Biochemist: Which surface does the binder cover? The target is a dual specificity protein phosphatase family protein from Cyanophyceae, and the binder is a nanobody, numbered sequentially.

Target: MRQFRKLFGQTKSREANLPQTDSTTPHDTGDLQHDSHRHHLSWIIPGKLAVGGLPQMGDGAILAREKIKVVLSLCAQSEGTLPEDVVQKFRCLRFILPDSHYILGLQPNQLEQVVELIHTHIQSQQPIYVHCLAGMERSPTACIAYLCLHHDMELWEAINCVKQAHPNARPTEGQVQIIRDLIRQPQSFHNIFSD

Starting nanobody: QVQLVESGGGLVQAGGSLRLSCAASRRTFSIGVMAWFRQAPGKEREFVAKIDWSDGSTTYGDSVKGRFTISRDKGKNTVYLQMDSLKPEDTAVYYCAANLPGLIYFREDDFLYWGQGTQVTVSS

Folding the sequences together gives this model.
């Protein structure tokens, strides 16, 4: 019988999505008129790992206020370009994962590489924002896999943790299966740094 | 943690040559790109050369083009910088840097892993 376990307590998205951040600073009135309600930043691990969709122009201020240092894009540039205020303010990296509609779907080694990239930045105390286009499939999948591999969570625990923090998370059955495959057959990437 | 270890630095007369080496601490470390940077006292870090690990393609900074040659030994997970026709302005700490395969960097000088550096001093 397994209990749902929350990392570092406050994994609910409520703290990461505080509405007052938009209305409490008058100089922060840049046009955030923004039916991009599916484009939310959510803390999976407070102060370390955040997830969401493609940043829009002006989101650089939000990411800076949340103390994000690194933006990792899992979508291709053809799906959406990072806005200039984000590219100029943050360390921006891209590791493209296939969209769930592609015939050549997500592979375990791709997911493992993303997980290790996230880990490297967290271990270097650089809070990282991991996003895809809508923040619903690829970036939540990466966060779930990270929790399994580096926080010793069972898959169901990690899924619940991510969905509680980021309610828009909707990894596909195929993506969840890739996480299962990765957990069962750790790749040489885990051993790359140990003798 | 991957460590990059530079060696081969030292004192050399103008017109001389040196060969720098940089090895990843583990033979199984996956390399996408390796590069050399340098930093002279009071100056910003400068790109020197980079090599794509898979196809061996190289890129050089303008100030070293034609004098420096970057190469790799995939079996040893090691990158080399052959520095010929050295000038006093080549005096700097030389840093090795590496990035993973499949990762796209938005800035040309952005690397995940850095060595501690090795001093190169070219006397007039």
């Amino acid at each position: 019988m397994r209990q749902f376990r929350k990392l570092f307590g406050q994994t609910k998205s409520r703290e990461a999505n505080l509405p007052q951040t938009d209305s409490t600073t008058p100089h922060d009135t840049g046009d955030l008129q923004h039916d991009s309600h599916r484009h939310h930043l959510s803390w999976i691990i407070p102060g370390k790992l955040a997830v969401g969709g493609l940043p829009q122009m002006g989101d650089g201020a939000i990411l800076a206020r949340e103390k994000i240092k690194v933006v990792l894009s899992l979508c291709a540039q053809s799906e959406g370009t990072l806005p200039e205020d984000v590219v100029q303010k943050f360390r921006c990296l891209r590791f493209i994962l296939p969209d769930s509609h592609y015939i050549l779907g997500l592979q375990p080694n791709q997911l493992e590489q993303v997980v290790e990239l996230i880990h490297t930045h967290i271990q270097s105390q650089q809070p990282i924002y991991v996003h895809c286009l809508a923040g619903m499939e690829r970036s939540p999948t990466a966060c779930i896999a990270y929790l399994c591999l580096h926080h010793d969570m069972e898959l169901w625990e990690a899924i619940n943790c991510v969905k509680q923090a980021h309610p828009n998370a909707r990894p596909t059955e195929g993506q969840v299966q890739i996480i299962r495959d990765l957990i069962r057959q750790p790749q040489s990437f885990h051993n790359i740094f140990s003798d | 943690q991957v460590q990059l270890v530079e060696s081969g630095g030292g004192l050399v007369q103008a017109g001389g040559s040196l060969r720098l080496s940089c090895a990843a601490s583990r033979r199984t470390f996956s390399i996408g790109v390796m590069a050399w940077f340098r930093q002279a006292p009071g100056k910003e870090r400068e790109f020197v050369a980079k090599i794509d690990w898979s196809d061996g393609s190289t890129t050089y900074g303008d100030s070293v083009k034609g004098r420096f040659t970057i190469s790799r030994d995939k079996g040893k997970n090691t990158v080399y910088l052959q520095m010929d026709s050295l000038k006093p302005e080549d005096t700097a700490v030389y840093y090795c840097a590496a990035n993973l395969p499949g990762l796209i960097y938005f800035r040309e000088d952005d690397f995940l892993y850095w060595g501690q550096g090795t001093q190169v001093t070219v006397s007039s």

Structural biologist: It covers the target's strand from Arg91 to Phe95, the neighbouring Leu82 and Val87, and the helix bearing Leu117, mostly with its CDR3 loop. All structures and effects here come from comparing predicted complexes, and none is measured.

Biochemist: The first trial changes the binder's Arg26 to Tyr in CDR1, with Leu103 to Ile and Phe111 to Asp in CDR3. Is this variant a stronger binder?

Structural biologist: No, it's predicted to be weaker, with no reliable pose. Originally Arg26 grazes the target's tail, Leu103 rests on target Phe95 and Leu117, and Phe111's backbone hydrogen-bonds to target Arg91. The three effects can't be separated.

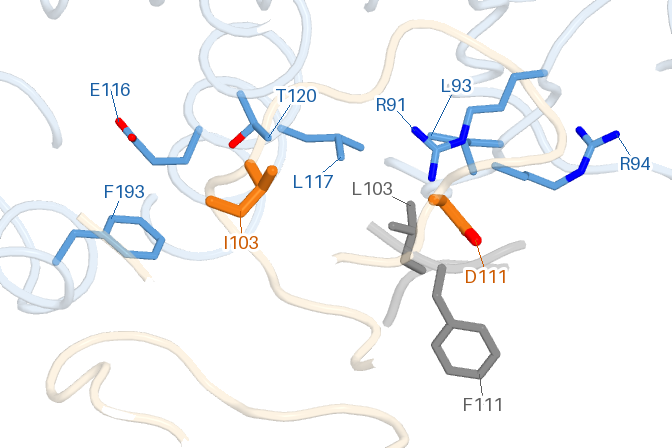
Leu103 to Ile and Phe111 to Asp, overlaid on the earlier pose near target Arg91 and Leu117, with old side chains gray, new ones orange and target residues blue. Each close-up shows one of several predicted models, with close polar atoms joined by dashes; only those that persist from model to model count as bonds in the text.

Biochemist: Could Leu103 to Trp alone weaken the interaction?

Structural biologist: Yes, it likely does. No dependable pose emerges, so I can only infer that tryptophan is too bulky for leucine's place against target Phe95 and Leu117.

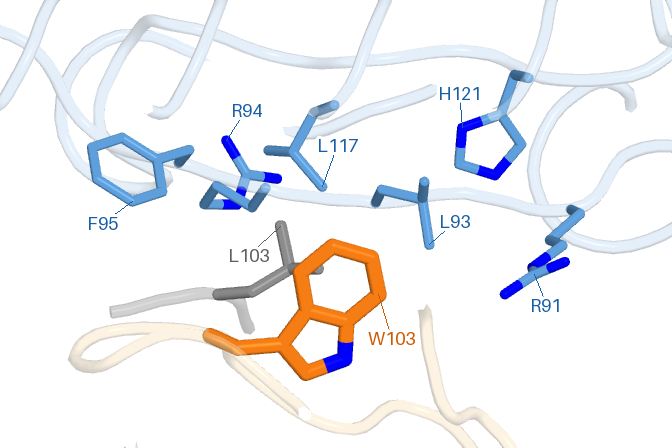
Leu103 to Trp beside target Phe95 and Leu117.

Biochemist: What happens to binding with Asp109 to Asn in CDR3?

Structural biologist: It's predicted to improve, making this the running best. The mutation removes a negative charge, but neither residue touches the target consistently, so contacts don't explain the gain.

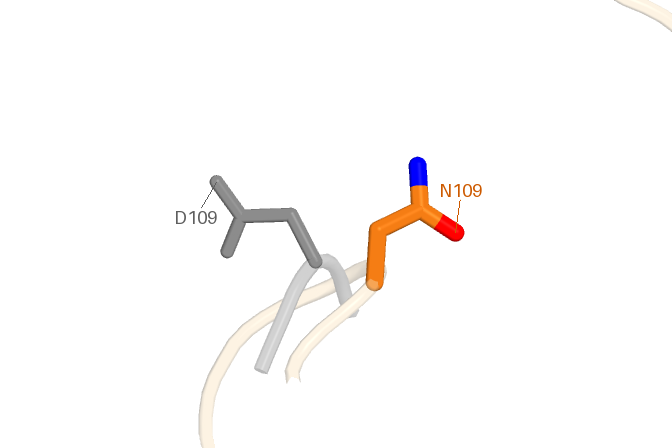
Asp109 to Asn, with no target residue close enough to draw.

Biochemist: What's your verdict on Asp110 to Met, Leu112 to Arg and Tyr113 to Asp, all in CDR3?

Structural biologist: Very unfavourable; predicted binding drops sharply, and the pose is uncertain. Methionine can't replace Asp110's salt bridge to target Arg91. Charges also arrive where Leu112 lay against target Leu117 and Tyr113 brushed target Glu116. Any of these could hurt.

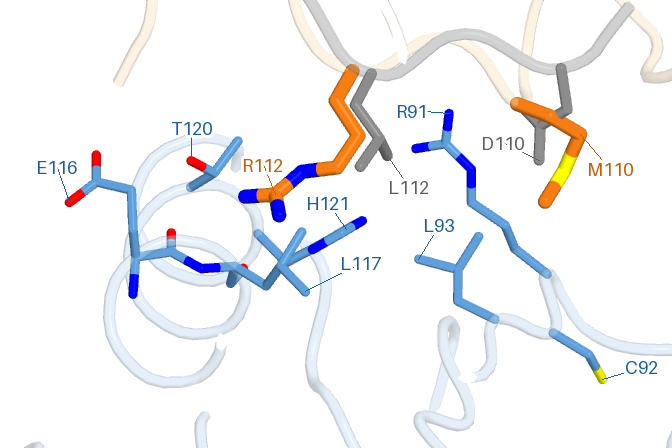
Leu112 to Arg and Asp110 to Met, overlaid on the earlier pose near target Arg91 and Leu117.

Biochemist: Is the binder improved by Thr28 to Arg in CDR1, Trp53 to Met in CDR2 and Tyr105 to Val in CDR3?

Structural biologist: It appears so, by a large predicted margin, and all three enter the running best. Arg28 forms a salt bridge with target Glu112, where threonine had no stable contact. Val105 lies against target Leu93 as tyrosine did, and position 53 makes no lasting contact either way. Leu103 loses target Phe95, and binder Arg107 loses a hydrogen bond to target Phe90's backbone. The salt bridge is appealing, but no mutation is isolated.

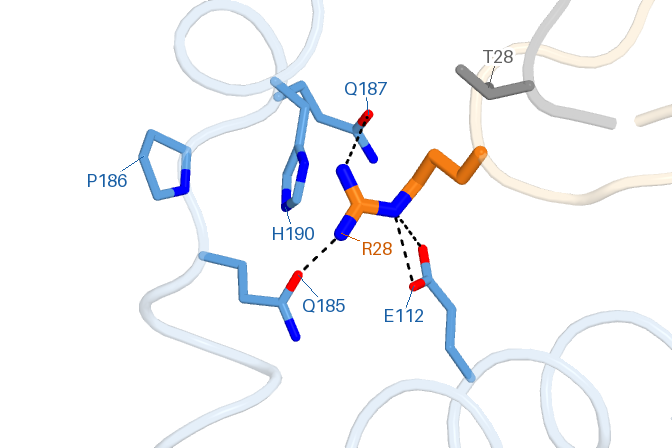
Thr28 to Arg near target Glu112 and Gln187.

Biochemist: Are Arg27 to Tyr in CDR1, Ile104 to Leu in CDR3 and Leu112 to Phe likely to hurt?

Structural biologist: Yes, they likely hurt badly. The pose shifts, and position 104's backbone pairs with target Cys92 instead of Arg94. Binder Phe106 loses its packing against target Leu82, Cys92 and Leu93. Phe112 reaches target Thr120 and His121, and Tyr27 skims target Phe189 and His190, apparently without compensating.

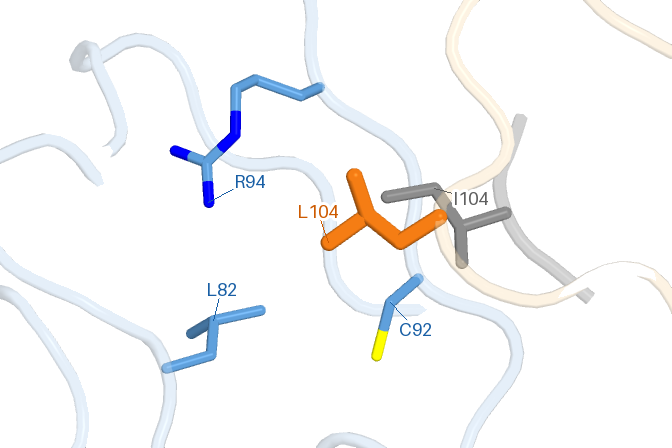
Ile104 to Leu near target Cys92 and Arg94, with the old binder overlaid on the new pose.

Biochemist: Does Leu112 to Phe by itself give a stronger binder?

Structural biologist: No, a weaker one in the prediction. Leucine only brushes the target, whereas the ring presses against target Leu117, Thr120 and His121. Binder Leu100 meanwhile trades target Leu117 for Gln113, so the added bulk may displace useful packing.

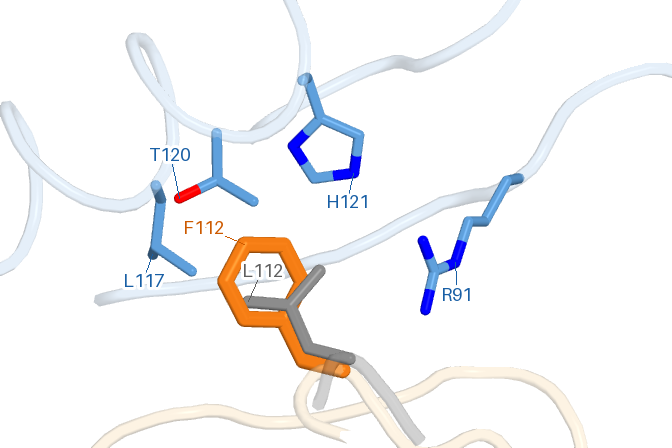
Leu112 to Phe beside target Leu117, Thr120 and His121.

Biochemist: Could Arg26 to His, with Leu100 to Trp and Phe106 to Arg in CDR3, weaken the interaction?

Structural biologist: Yes, it likely weakens it greatly. His26 gains a hydrogen bond to target Glu116, and Trp100 spreads from target Leu117 onto Gln113 and Glu116. But Phe106 nestled among target Leu82, Val87, Cys92, Leu93 and Arg94, and arginine keeps only the Val87 packing and the backbone bond to Cys92. I suspect this largely hydrophobic pocket, though three things changed.

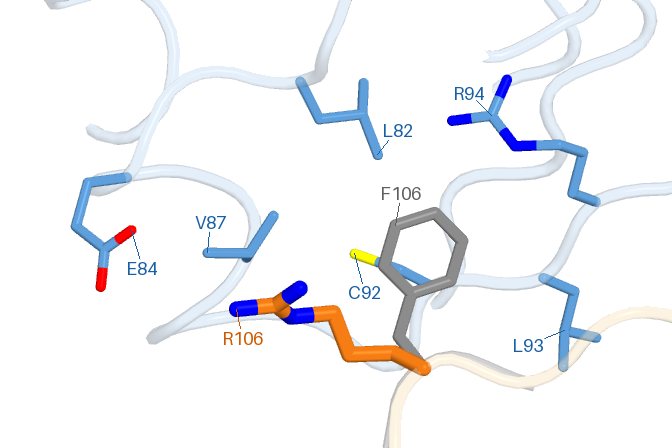
Phe106 to Arg among target Leu82, Val87 and Cys92.

Biochemist: What happens with Phe29 to Tyr in CDR1, Leu103 to Phe and Ile104 to Val?

Structural biologist: Predicted binding gets much weaker, with no trustworthy pose. In the running best, Phe29 leans on target Glu112, Leu103 on target Leu93 and Leu117, and Ile104 on target Arg94. A ring at 103 echoes the tryptophan result, but the cause is unresolved.

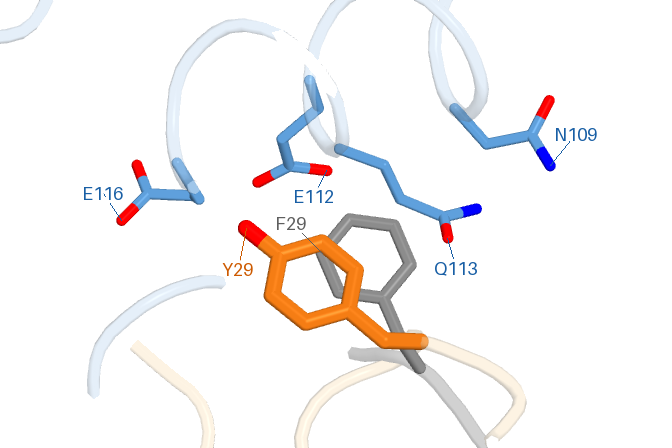
Phe29 to Tyr near target Asn109, Glu112 and Gln113.

Biochemist: What's your verdict on Arg26 to Glu, Phe106 to Trp and Tyr113 to Trp?

Structural biologist: Strongly unfavourable in the model, which can't place the binder reliably. Arg26 had no regular partner, and Tyr113 only skirted target Glu116 and Thr120. Tryptophan might overfill Phe106's pocket, or glutamate might repel the target's acidic helix.

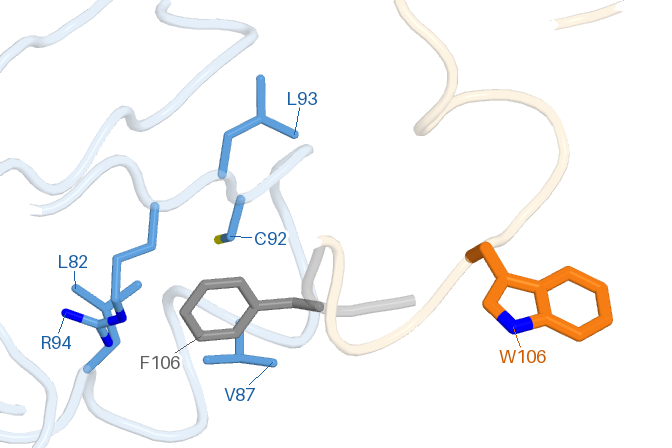
Phe106 to Trp, overlaid on the earlier pose near target Leu82, Val87 and Arg94.

Biochemist: Is the binder improved by Phe111 to Gln alone?

Structural biologist: It appears not; predicted binding worsens greatly. The backbone hydrogen bond to target Arg91 survives, but binder Asp110 swaps its salt bridge with that arginine for a backbone bond. Arg107 regains target Phe90 and Leu112 settles on target Leu117, evidently not enough. The phenylalanine may support the loop's shape.

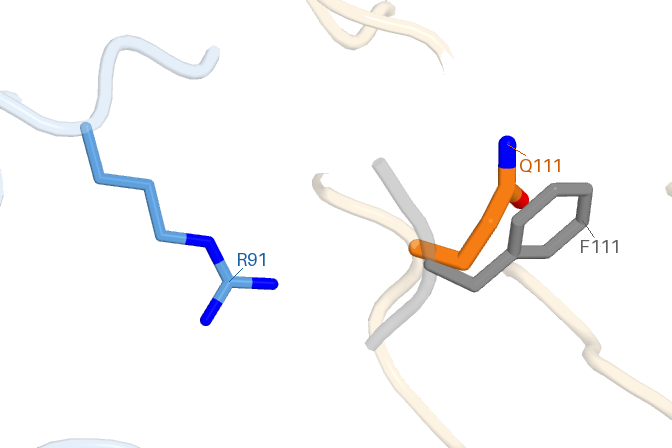
Phe111 to Gln beside target Arg91.

Biochemist: Is Phe106 to Asp likely to hurt?

Structural biologist: Yes, it likely hurts severely. Aspartate keeps the backbone pairing with target Cys92 and adds another hydrogen bond there, but loses target Leu82, Val87, Leu93 and Arg94. This single mutation suggests that polar bonds can't substitute for filling the pocket.

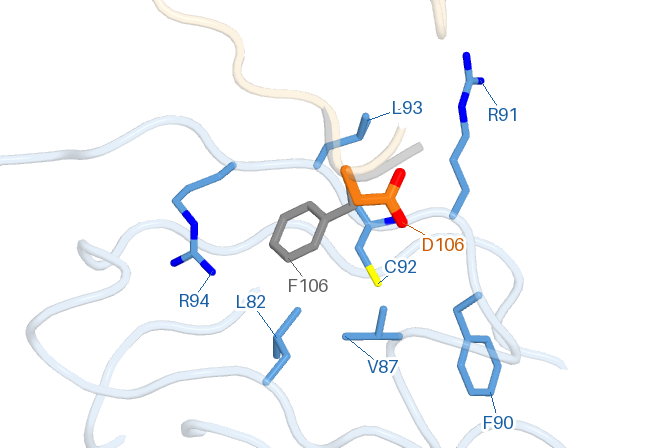
Phe106 to Asp among target Leu82, Val87, Cys92 and Arg94.

Biochemist: Do Arg28 to Thr, Asp52 to Asn in CDR2 and Phe106 to Tyr make a stronger binder?

Structural biologist: No, it's predicted to bind about as well, so the running best stands. Tyr106 preserves the ring's contacts and adds a hydrogen bond to target Arg94. Thr28 gives up the salt bridge to target Glu112 and just grazes Gln187, while position 52 has no lasting contact. Either that bridge matters little or another mutation offsets its loss.

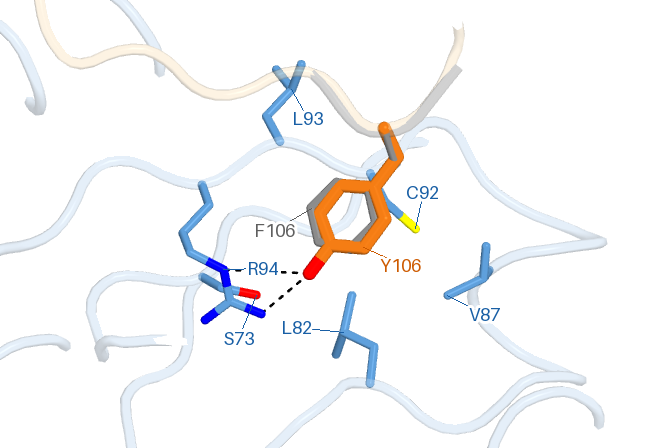
Phe106 to Tyr among target Leu82, Val87 and Arg94.

Biochemist: Could Arg28 to Lys, Phe111 to Gln and Tyr113 to Ile weaken the interaction?

Structural biologist: Yes, a large loss is expected, and no pose is convincing. Lysine keeps the charge that paired with target Glu112, and Tyr113's contacts were light. Gln111 was very costly alone, so it could account for this.

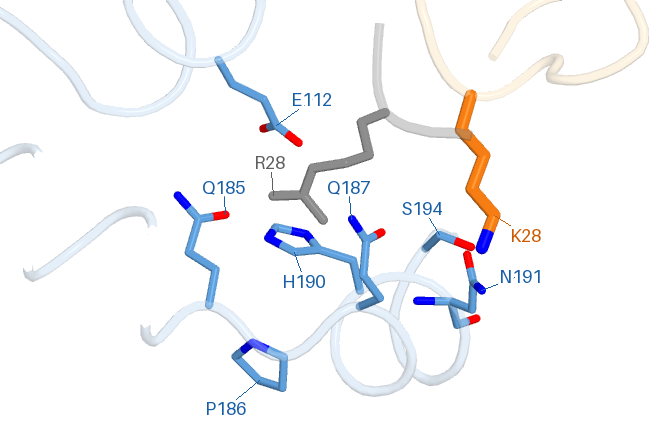
Arg28 to Lys, overlaid on the earlier pose near target Glu112 and Gln187.

Biochemist: What happens with Ser30 to Gly in CDR1?

Structural biologist: Predicted binding improves, and this becomes the running best. Neither residue holds a target contact, but binder Arg26 gains a hydrogen bond to target Gln113. Glycine's flexibility may let CDR1 settle against the helix.

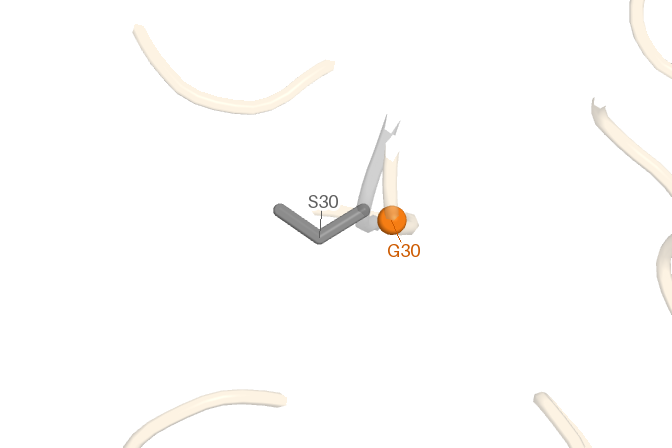
Ser30 to Gly, with no target residue near enough to show.

Biochemist: What's your verdict on Leu112 to Phe in this background?

Structural biologist: Very unfavourable; computed binding falls steeply. The ring again meets target Leu117, Thr120 and His121, and the pose moves. Binder Arg26 loses target Gln113 and its salt bridge with Glu116, while binder Tyr113 loses its hydrogen bond to target Thr120. The ring may act as a wedge.

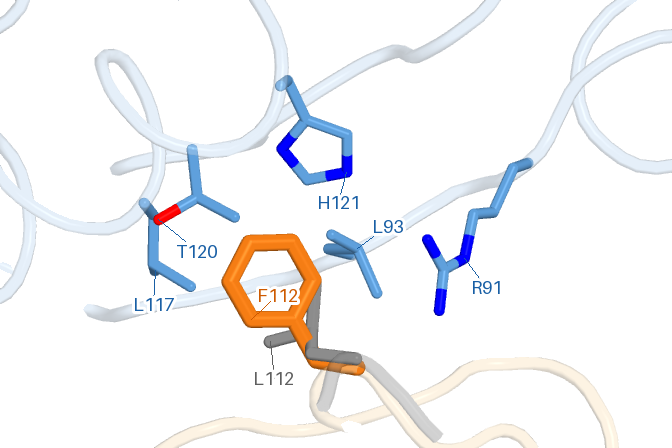
Leu112 to Phe near target Leu93, Leu117, Thr120 and His121.

Biochemist: Is the binder improved by Leu103 to Pro, Phe106 to Thr and Tyr113 to Trp?

Structural biologist: It appears not; predicted binding is far worse, without a credible pose. Proline constrains the backbone where Leu103 met target Leu117, threonine is small for Phe106's pocket, and tryptophan lacks the hydroxyl of Tyr113, which bonded to target Thr120. Each is a plausible cause.

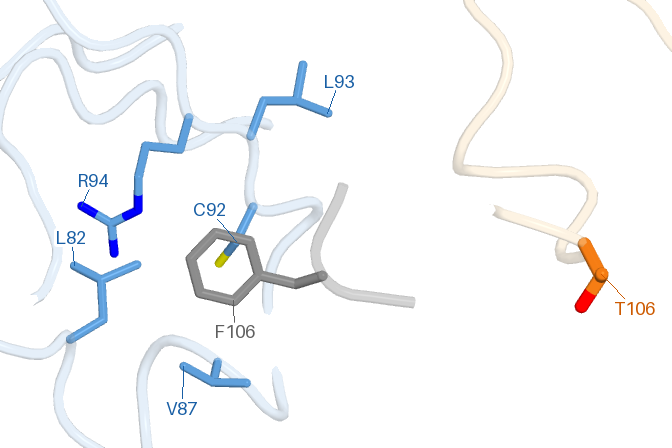
Phe106 to Thr, overlaid on the earlier pose near target Leu82, Val87 and Cys92.

Biochemist: Is Leu112 to Ser likely to hurt?

Structural biologist: Yes, it likely does. Serine replaces leucine's light contacts with a hydrogen bond to target Arg91, but binder Arg26 loses target Gln113, and Phe106 loses its backbone bond to target Cys92. Since phenylalanine also fares worse, leucine may be a well-sized spacer.

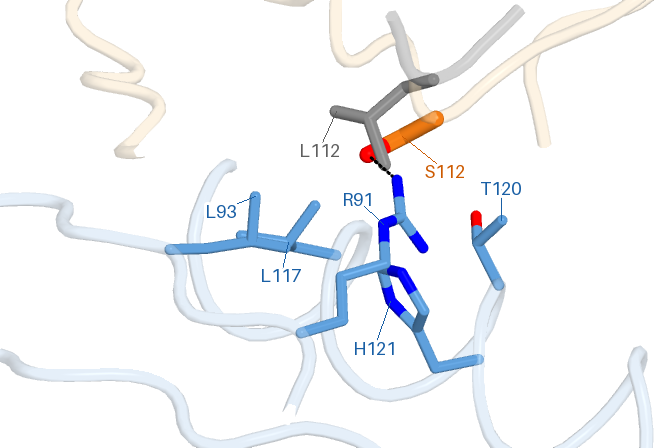
Leu112 to Ser near target Arg91, Leu93 and Leu117.

Biochemist: Which design is best overall?

Structural biologist: The one carrying Thr28 to Arg, Ser30 to Gly, Trp53 to Met, Tyr105 to Val and Asp109 to Asn. Its interface is confidently modelled, and it's predicted to bind far better than the start.

Final nanobody: QVQLVESGGGLVQAGGSLRLSCAASRRRFGIGVMAWFRQAPGKEREFVAKIDMSDGSTTYGDSVKGRFTISRDKGKNTVYLQMDSLKPEDTAVYYCAANLPGLIVFRENDFLYWGQGTQVTVSS

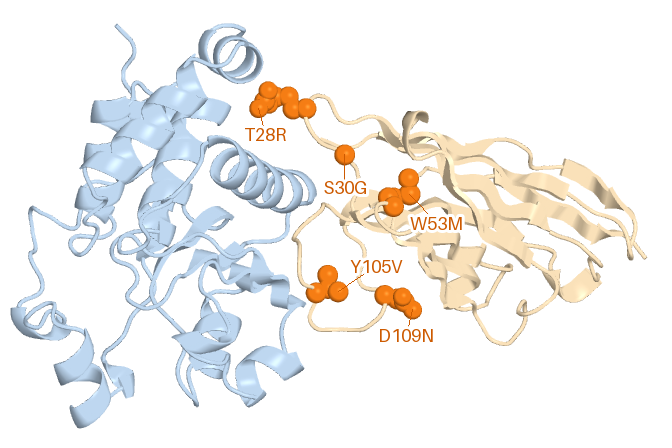
The final complex, with the target pale blue, the binder pale orange and side chains that differ from the start as orange spheres.

Biochemist: So what does this target want from a binder?

Structural biologist: The predictions favor a CDR3 that pairs with the target's strand through the backbones of Ile104 and Phe106. Position 106 wants phenylalanine, or possibly tyrosine, in the pocket by target Leu82 and Val87. Aliphatic Leu100, Leu103 and Val105 cover target Leu117 and Leu93, while Asp110, perhaps supported by Phe111, pairs with target Arg91.

Along the helix, the favored design sets Arg26 and Arg28 against target Glu116 and Glu112, with Phe29 packed alongside and Tyr113 bonded to target Thr120. Away from direct contact, the predictions prefer glycine at binder position 30 and asparagine at 109.

They argue against charge at binder position 106, tryptophan at 103, glutamine at 111, and phenylalanine or serine at 112. New contacts seldom help in these models when they cost the existing packing or strand pairing.